Target, DNA-directed RNA polymerase subunit Rpo11 from a Micrarchaeota archaeon: MDVEIKLIKKEKTELEFEIAGADPTIPELLVEKLNEAAGVEDAAYKVEHPIVGSPRIYVKVKRGDPVAAVEKAAESLGKEIGELRKSVSGMKA

Starting design, an 89-residue minibinder: MDARSIYRRLRRLVRRLRRRSPSRRRREVVRALELLLKEFELSYIVRRIIIESIDGSNDPRARRRYRREERRFERVARRLERFLERFED

The two are predicted to dock like this:
Amino acid sequence: MDVEIKLIKKEKTELEFEIAGADPTIPELLVEKLNEAAGVEDAAYKVEHPIVGSPRIYVKVKRGDPVAAVEKAAESLGKEIGELRKSVSGMKA
Amino acid sequence: MDARSIYRRLRRLVRRLRRRSPSRRRREVVRALELLLKEFELSYIVRRIIIESIDGSNDPRARRRYRREERRFERVARRLERFLERFED
């Protein structure tokens, strides 16, 4: 698997991680979902080095575990992708 | 065959199909495969974040979240397998 995750920062209400090798739309869409969530104070997507860097995602939650916020946002995004896939292919499962 | 191997095969297949002048039906299949690969990548990313965040912790809530994400990942991996079987390269 060419996808790699590097945990940059894990604090009580903050999380920062780097995603290498994945489709670049995934970190963009995940940040959009996180910023839509009521419990998320801020989420940002950035690339430290435009040439050699990988996308970094920063998340700060108002309370609770930022990893749980990522799980919830990813679940919502995954459902949307799955529904779009089913509509394109005519597959229900 | 493990999920990583199936993922790599499907990724290569999608790239090959995109180079050709595909029929409307083939374009629909390629788009569906691309979306399925995104579902897989997303599930894998979340699973990895959970793993990285619980190293050095024995928190039962974290372990339960890990097991839930593992089951979700397995379901997506089964979908990849079914596509590979139907598509036959």
């Amino acid at each position: 698997m060419d996808v790699e995750i590097k945990l940059i920062k894990k604090e009580k209400t903050e999380l920062e991680f780097e995603i290498a090798g994945a489709d670049p739309t995934i970190p963009e869409l995940l940040v959009e979902k996180l910023n839509e969530a009521a419990g998320v104070e801020d989420a940002a997507y950035k690339v430290e080095h435009p040439i050699v860097g990988s996308p970094r995602i920063y998340v700060k939650v108002k309370r609770g575990d930022p990893v749980a916020a990522v799980e919830k946002a990813a679940e919502s995004l995954g459902k949307e992708i799955g529904e779009l896939r089913k509509s394109v292919s005519g597959m229900k499962a | 065959m493990d999920a990583r191997s199936i993922y790599r095969r499907l990724r290569r297949l999608v790239r090959r199909l995109r180079r050709r002048s595909p029929s409307r039906r083939r374009r629909e299949v390629v788009r569906a495969l691309e979306l399925l690969l995104k579902e897989f990548e997303l599930s894998y990313i979340v699973r990895r974040i959970i793993i990285e965040s619980i190293d050095g912790s024995n928190d039962p809530r974290a372990r339960r979240r890990y097991r839930r994400e593992e089951r979700r990942f397995e379901r997506v991996a089964r979908r990849l397998e079914r596509f590979l079987e139907r598509f036959e390269d």

The binder's second helix supplies most of the interface. It lies across a hydrophobic patch of the target that includes I5, F17, I26, L77 and I81, bordered by charged D23, E71 and R85. The first and third helices reach the edges.

All structures and outcomes here are computed rather than measured, with each change judged by a model's score for the predicted interface. Every mutant is built from and compared with the incumbent, the best design up to that point. Residues belong to the binder unless marked as the target's.

What does R4M+I50L do to the starting design?

Result: The mutant is a better predicted binder and becomes the incumbent. In helix 2, L50 keeps isoleucine's contact with target E71 and adds V67, perhaps a better hydrophobic fit. In helix 1, M4 gives up arginine's contact with target M1. Neither mutation is tested alone.

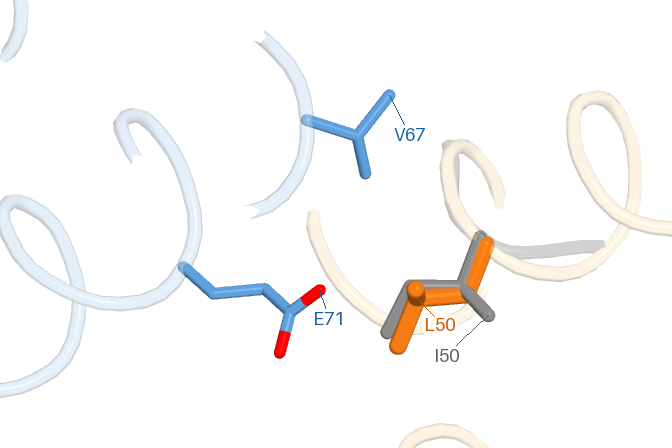
I50L beside target V67 and E71, with the old side chain gray, the new one orange and target residues blue. Only one of the repeated predictions is pictured each time, with dashes for its possible hydrogen bonds; the text counts only contacts that most of the models share.

How does R11T+K38R+L42N fare?

Result: It is far inferior by the score, and no reliable bound arrangement emerges. Previously, R11 hydrogen-bonded to the backbone of target M1, K38 paired with target D23, and L42 rested against target A74 and L77. Polar asparagine in that hydrophobic spot is a plausible cause.

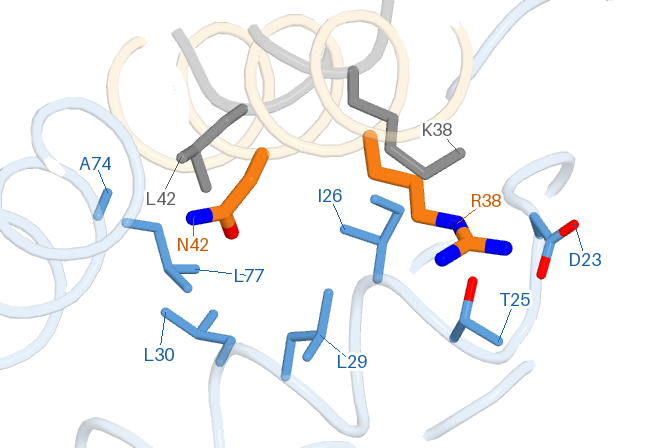
K38R and L42N with target D23, I26, A74 and L77.

What about R11M+L50V?

Result: This pair underperforms in silico. M11 cannot make arginine's hydrogen bond to target M1, and the shorter V50 retains target E71 but loses V67. Either loss could matter.

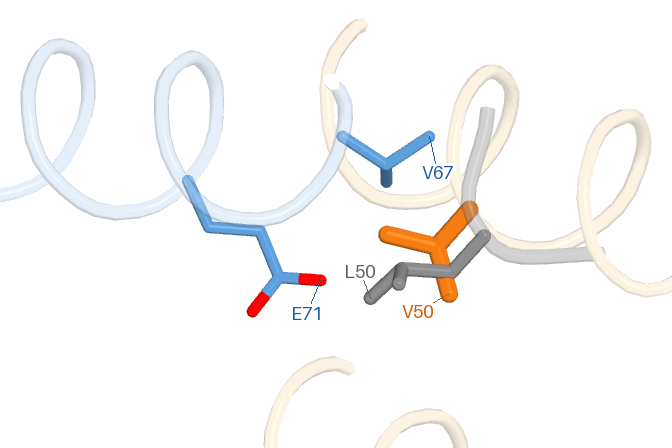
L50V with target V67 and E71.

What follows from R31K+E41D+R48L, all in helix 2?

Result: The mutant comes out far behind in the prediction. Yet K31 still meets target V88, D41 keeps the hydrogen bond to the backbone of target D23, and L48 adds target V3 and E4 to I5. These contacts do not explain the drop.

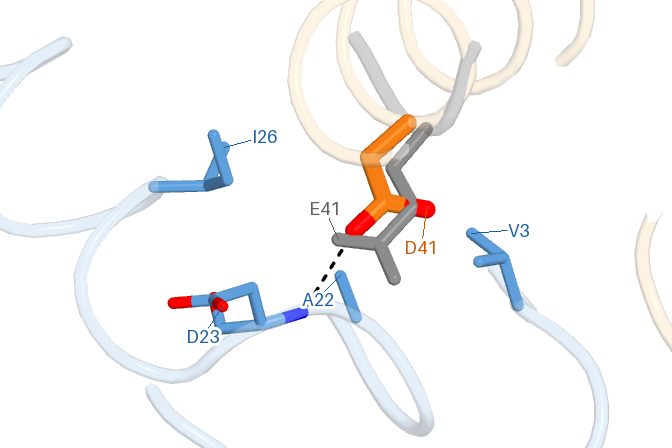
E41D with target V3, A22, D23 and I26.

How does E28Q+A32I compare?

Result: It outperforms the incumbent in silico, and both mutations are carried forward. E28 only grazed target V88, whereas Q28, whose amide can donate hydrogen bonds, engages the backbone of target V88 and M91. The larger I32 turns alanine's faint contact with target R85, V88 and S89 into steady packing. Both plausibly secure the early turns of helix 2.

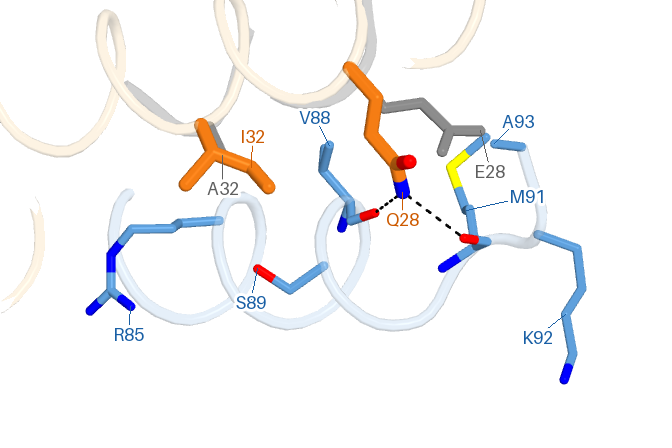
A32I and E28Q with target R85, V88, S89 and M91.

What is the effect of E52N+S53E+R68K?

Result: The combination is expected to hurt. N52 largely withdraws from target L7, and E53 brings negative charge near target D65. In helix 3, K68 loses arginine's salt bridge to target E71.

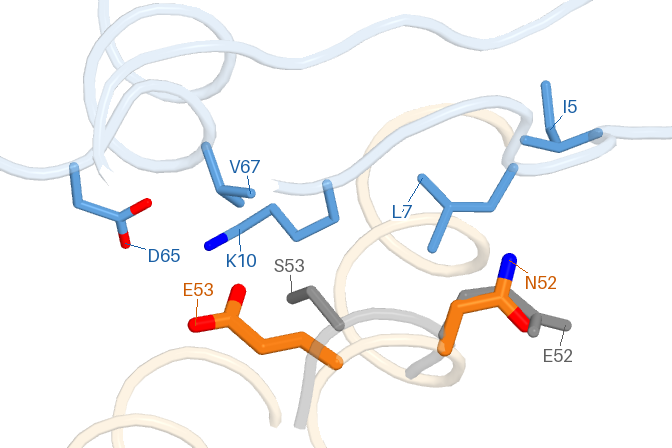
S53E and E52N with target L7, K10, D65 and V67.

Where does Y7T+L36K+R79Y land?

Result: It is a much poorer predicted binder. T7 loses tyrosine's contact with target V3. Y79 removes one positive charge near target R85, but K36 places another directly against it, where leucine lay before. Repulsion there may contribute.

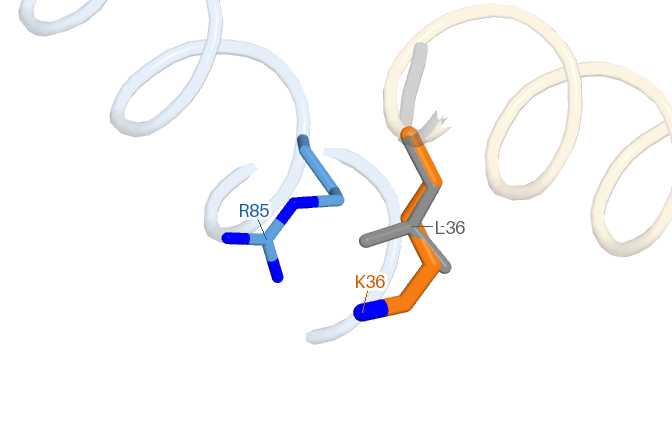
L36K with target R85.

What happens with E41D+E52N?

Result: The mutant underperforms heavily in silico. D41 still bonds to the backbone of target D23, and N52 still touches target L7, so lost contacts offer no explanation. Both mutants containing E41D fall far, while the earlier one with E52N falls less, which casts suspicion on shortening residue 41.

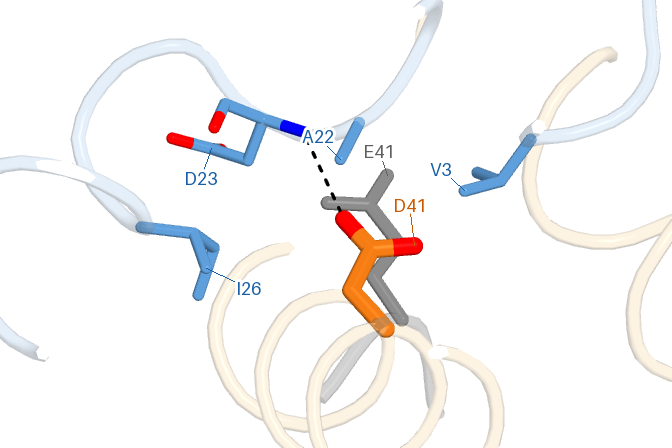
E41D with target V3, A22, D23 and I26.

How does E39S+I49L perform?

Result: It comes out behind in the prediction. Serine is short and uncharged, so the salt bridge from E39 to target R85 disappears, along with most of its contact with target I81. L49 keeps target F17 and V67 and adds L15 and V70, making position 39 the likelier cause.

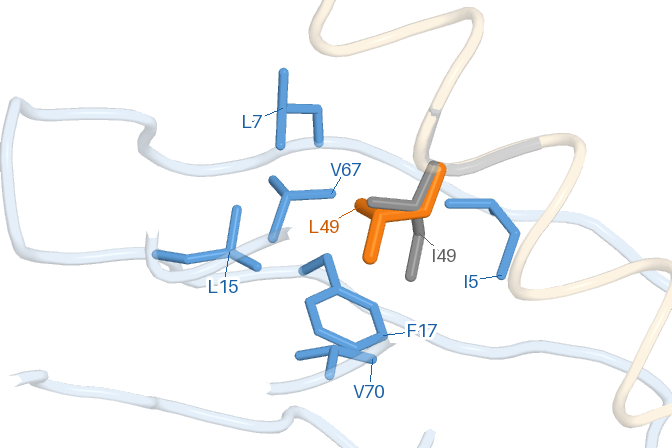
I49L with target L15, F17, V67 and V70.

What does K38M+E41N bring?

Result: The score marks it as far inferior. M38 stays against target I26 and I81 but leaves D23. N41 loses glutamate's hydrogen bond to the backbone of target D23 and only skims the surface. Again a shorter residue 41 accompanies a large drop.

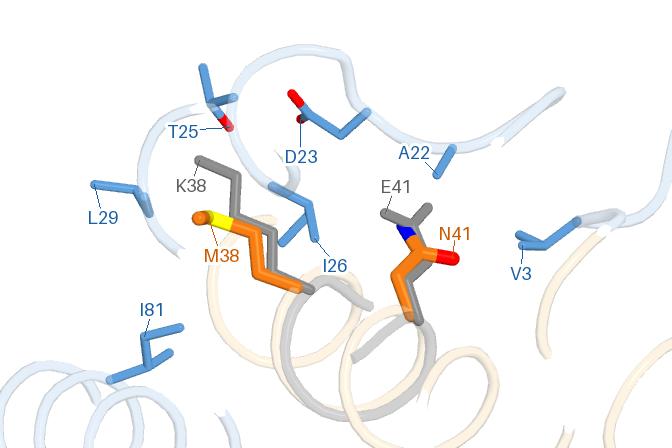
K38M and E41N with target A22, D23, I26 and I81.

What comes of L35V+E52Y?

Result: These mutations are expected to hurt considerably. L35 spanned target I81, L84 and R85, but valine no longer reaches I81. Y52 keeps target L7 and adds a hydrogen bond to the backbone of I5. The thinner packing at 35 may outweigh that bond.

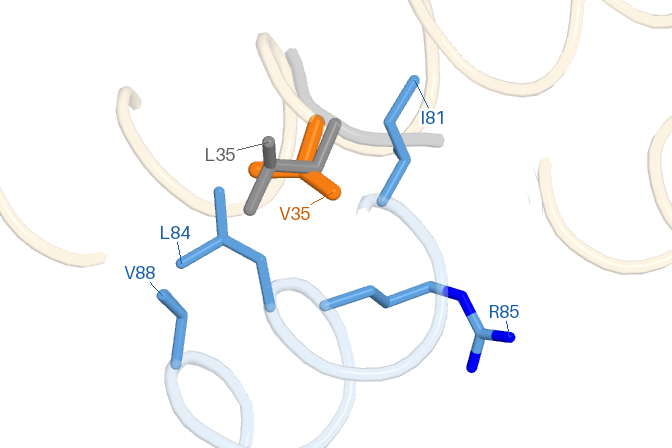
L35V with target I81, L84 and R85.

How does the model treat Y7T+L42R?

Result: It predicts a far poorer binder and cannot place it confidently. The mutations remove the tyrosine that met target V3 and the leucine that met target A74 and L77. Both polar replacements of L42 coincide with this uncertainty, suggesting a need for a hydrophobic residue there.

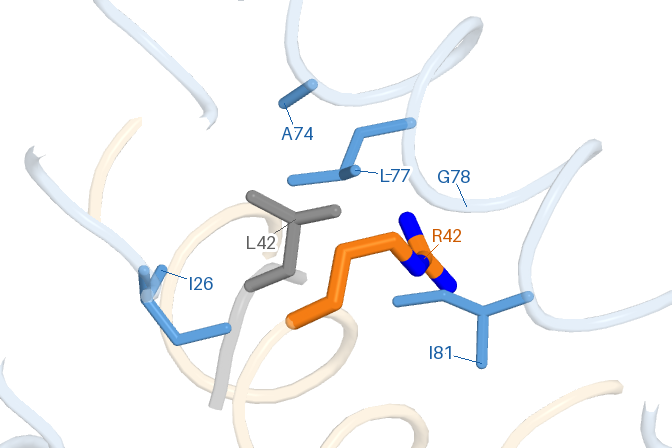
L42R with target I26, A74, L77 and I81.

What about R48P+I49M?

Result: The mutant falls far behind in the prediction, and the binder shifts on the target. P48 loses arginine's contact with target I5, while M49 trades target F17 and V67 for I5. Proline lacks the backbone NH that a helix needs and may distort helix 2.

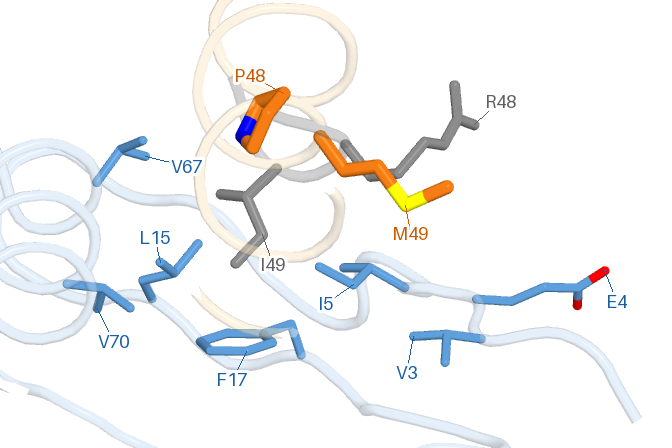
I49M and R48P with target I5, F17 and V67.

Where does R24W+R79L rank?

Result: It is inferior by the score. W24 adds target K92 to the existing contact with A93, and L79 removes a positive charge near target R85. Both look harmless, but Q28 loses its hydrogen bond to target V88, possibly disturbed by the bulky tryptophan nearby.

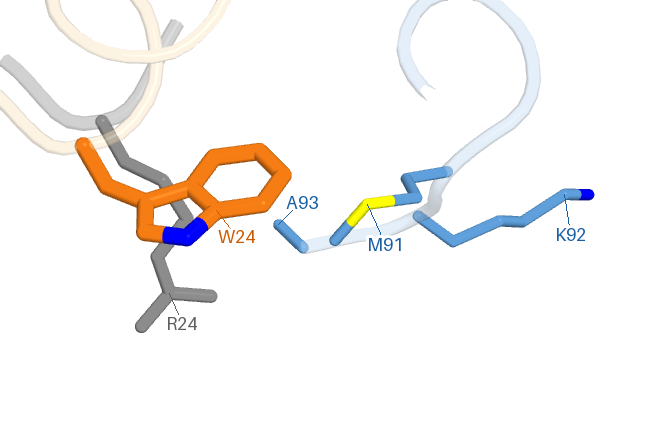
R24W with target M91, K92 and A93.

What does L33G+S43R+Y44V do?

Result: This mutant is superior by the score and becomes the incumbent. Position 33 has no lasting target contact before or after. R43, unlike serine, brushes target A74 and E75, where its charge may be welcome, and V44 keeps tyrosine's contact with target V3. Such modest changes leave the gain largely unexplained.

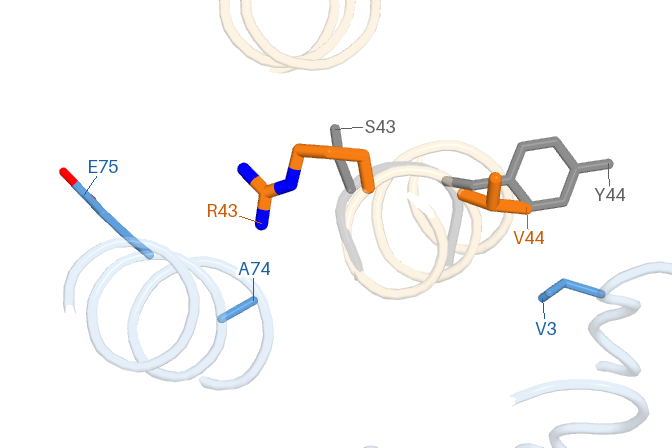
Y44V and S43R with target V3, A74 and E75.

How does Q28R+L36V+R68M compare?

Result: It is a poorer predicted binder. R28 keeps the hydrogen bond to the backbone of target M91 but loses the one to V88, perhaps accounting for the decline. V36 still meets target R85, and position 68 is off the interface either way.

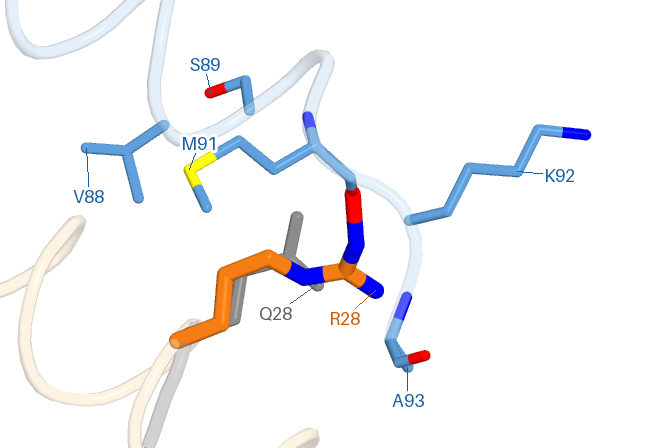
Q28R with target V88 and M91.

What is the effect of K38M+I49L?

Result: The prediction is essentially level, so the incumbent stays. M38 keeps target D23 and I26 and adds I81, while L49 adds target V70 to F17 and V67. This tolerance points to E41N and E39S as the costly partners earlier, although the background has since changed.

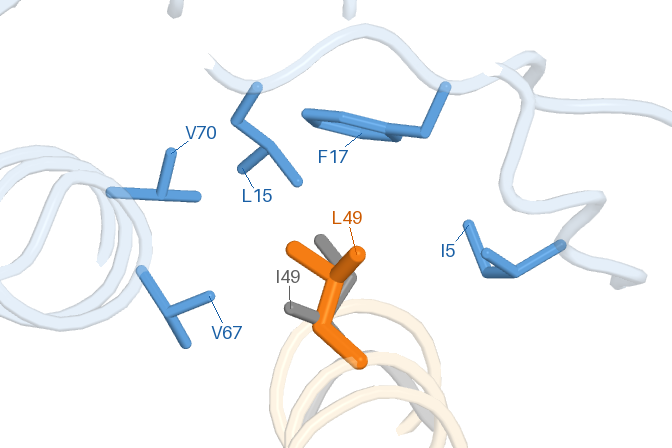
I49L with target F17, V67 and V70.

How does S53E+R68K fare?

Result: It roughly ties in silico and is not kept. E53 retains target K10 and gains V67, perhaps offsetting its closeness to negative target D65. Neither R68 nor K68 holds a contact. The earlier loss with these mutations may therefore reflect E52N, or the salt bridge R68 made then.

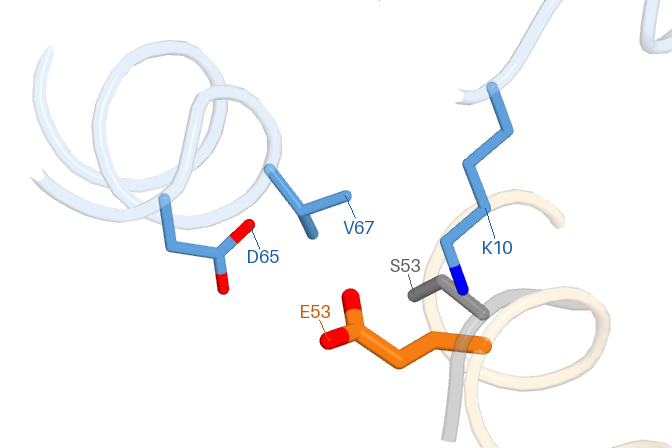
S53E with target K10, D65 and V67.

What happens with V44F+A62I?

Result: The score hardly moves, and the incumbent stands. F44 meets target V3 just as valine does, and position 62 in helix 3 remains off the interface. The added bulk brings no predicted benefit.

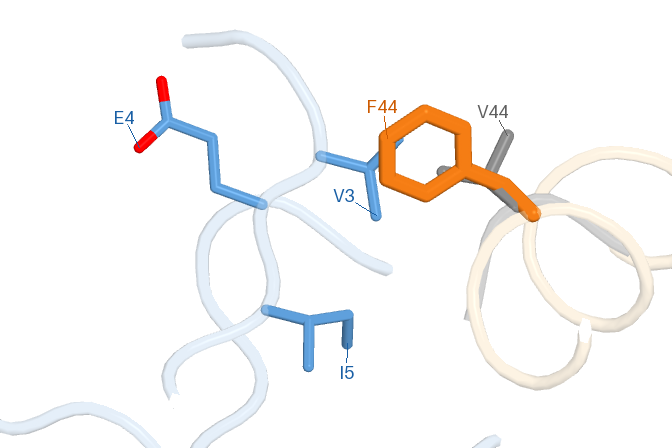
V44F with target V3, E4 and I5.

The best design overall carries R4M+E28Q+A32I+L33G+S43R+Y44V+I50L. It is a far better predicted binder than the start, with a confidently modelled interface.

Final design: MDAMSIYRRLRRLVRRLRRRSPSRRRRQVVRIGELLLKEFELRVIVRRILIESIDGSNDPRARRRYRREERRFERVARRLERFLERFED

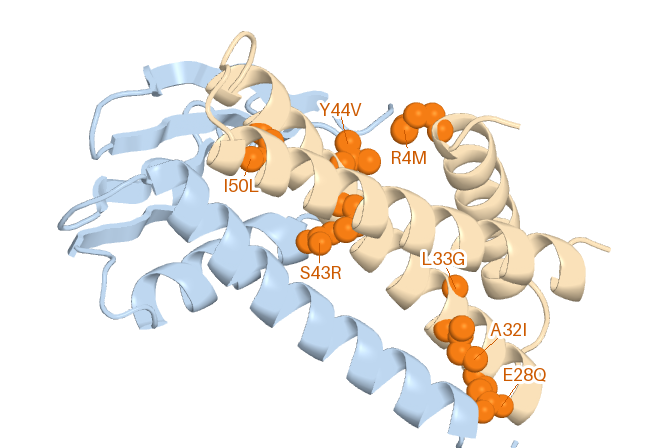
The final complex, with the target pale blue, the binder pale orange and side chains that differ from the start as orange spheres.

Because mutations come in groups, the preferences of single positions are inferences. The predictions favor a hydrophobic face along helix 2: I32 against target V88, L35 reaching target I81, L42 against target A74 and L77, isoleucine or leucine at 49 against target F17, and leucine at 50 beside target V67 and E71. Around that face they favor Q28 bonding to the backbone of target V88 and M91, E39 pairing with target R85, and a full-length glutamate at 41 bonding to the backbone of target D23.

Position 38 appears to accept lysine or methionine, and 44 valine or phenylalanine. The predictions argue against polar or charged residues at 42, shorter side chains at 35, 39 or 41, lysine at 36 beside target R85, and proline at 48 within the binding helix.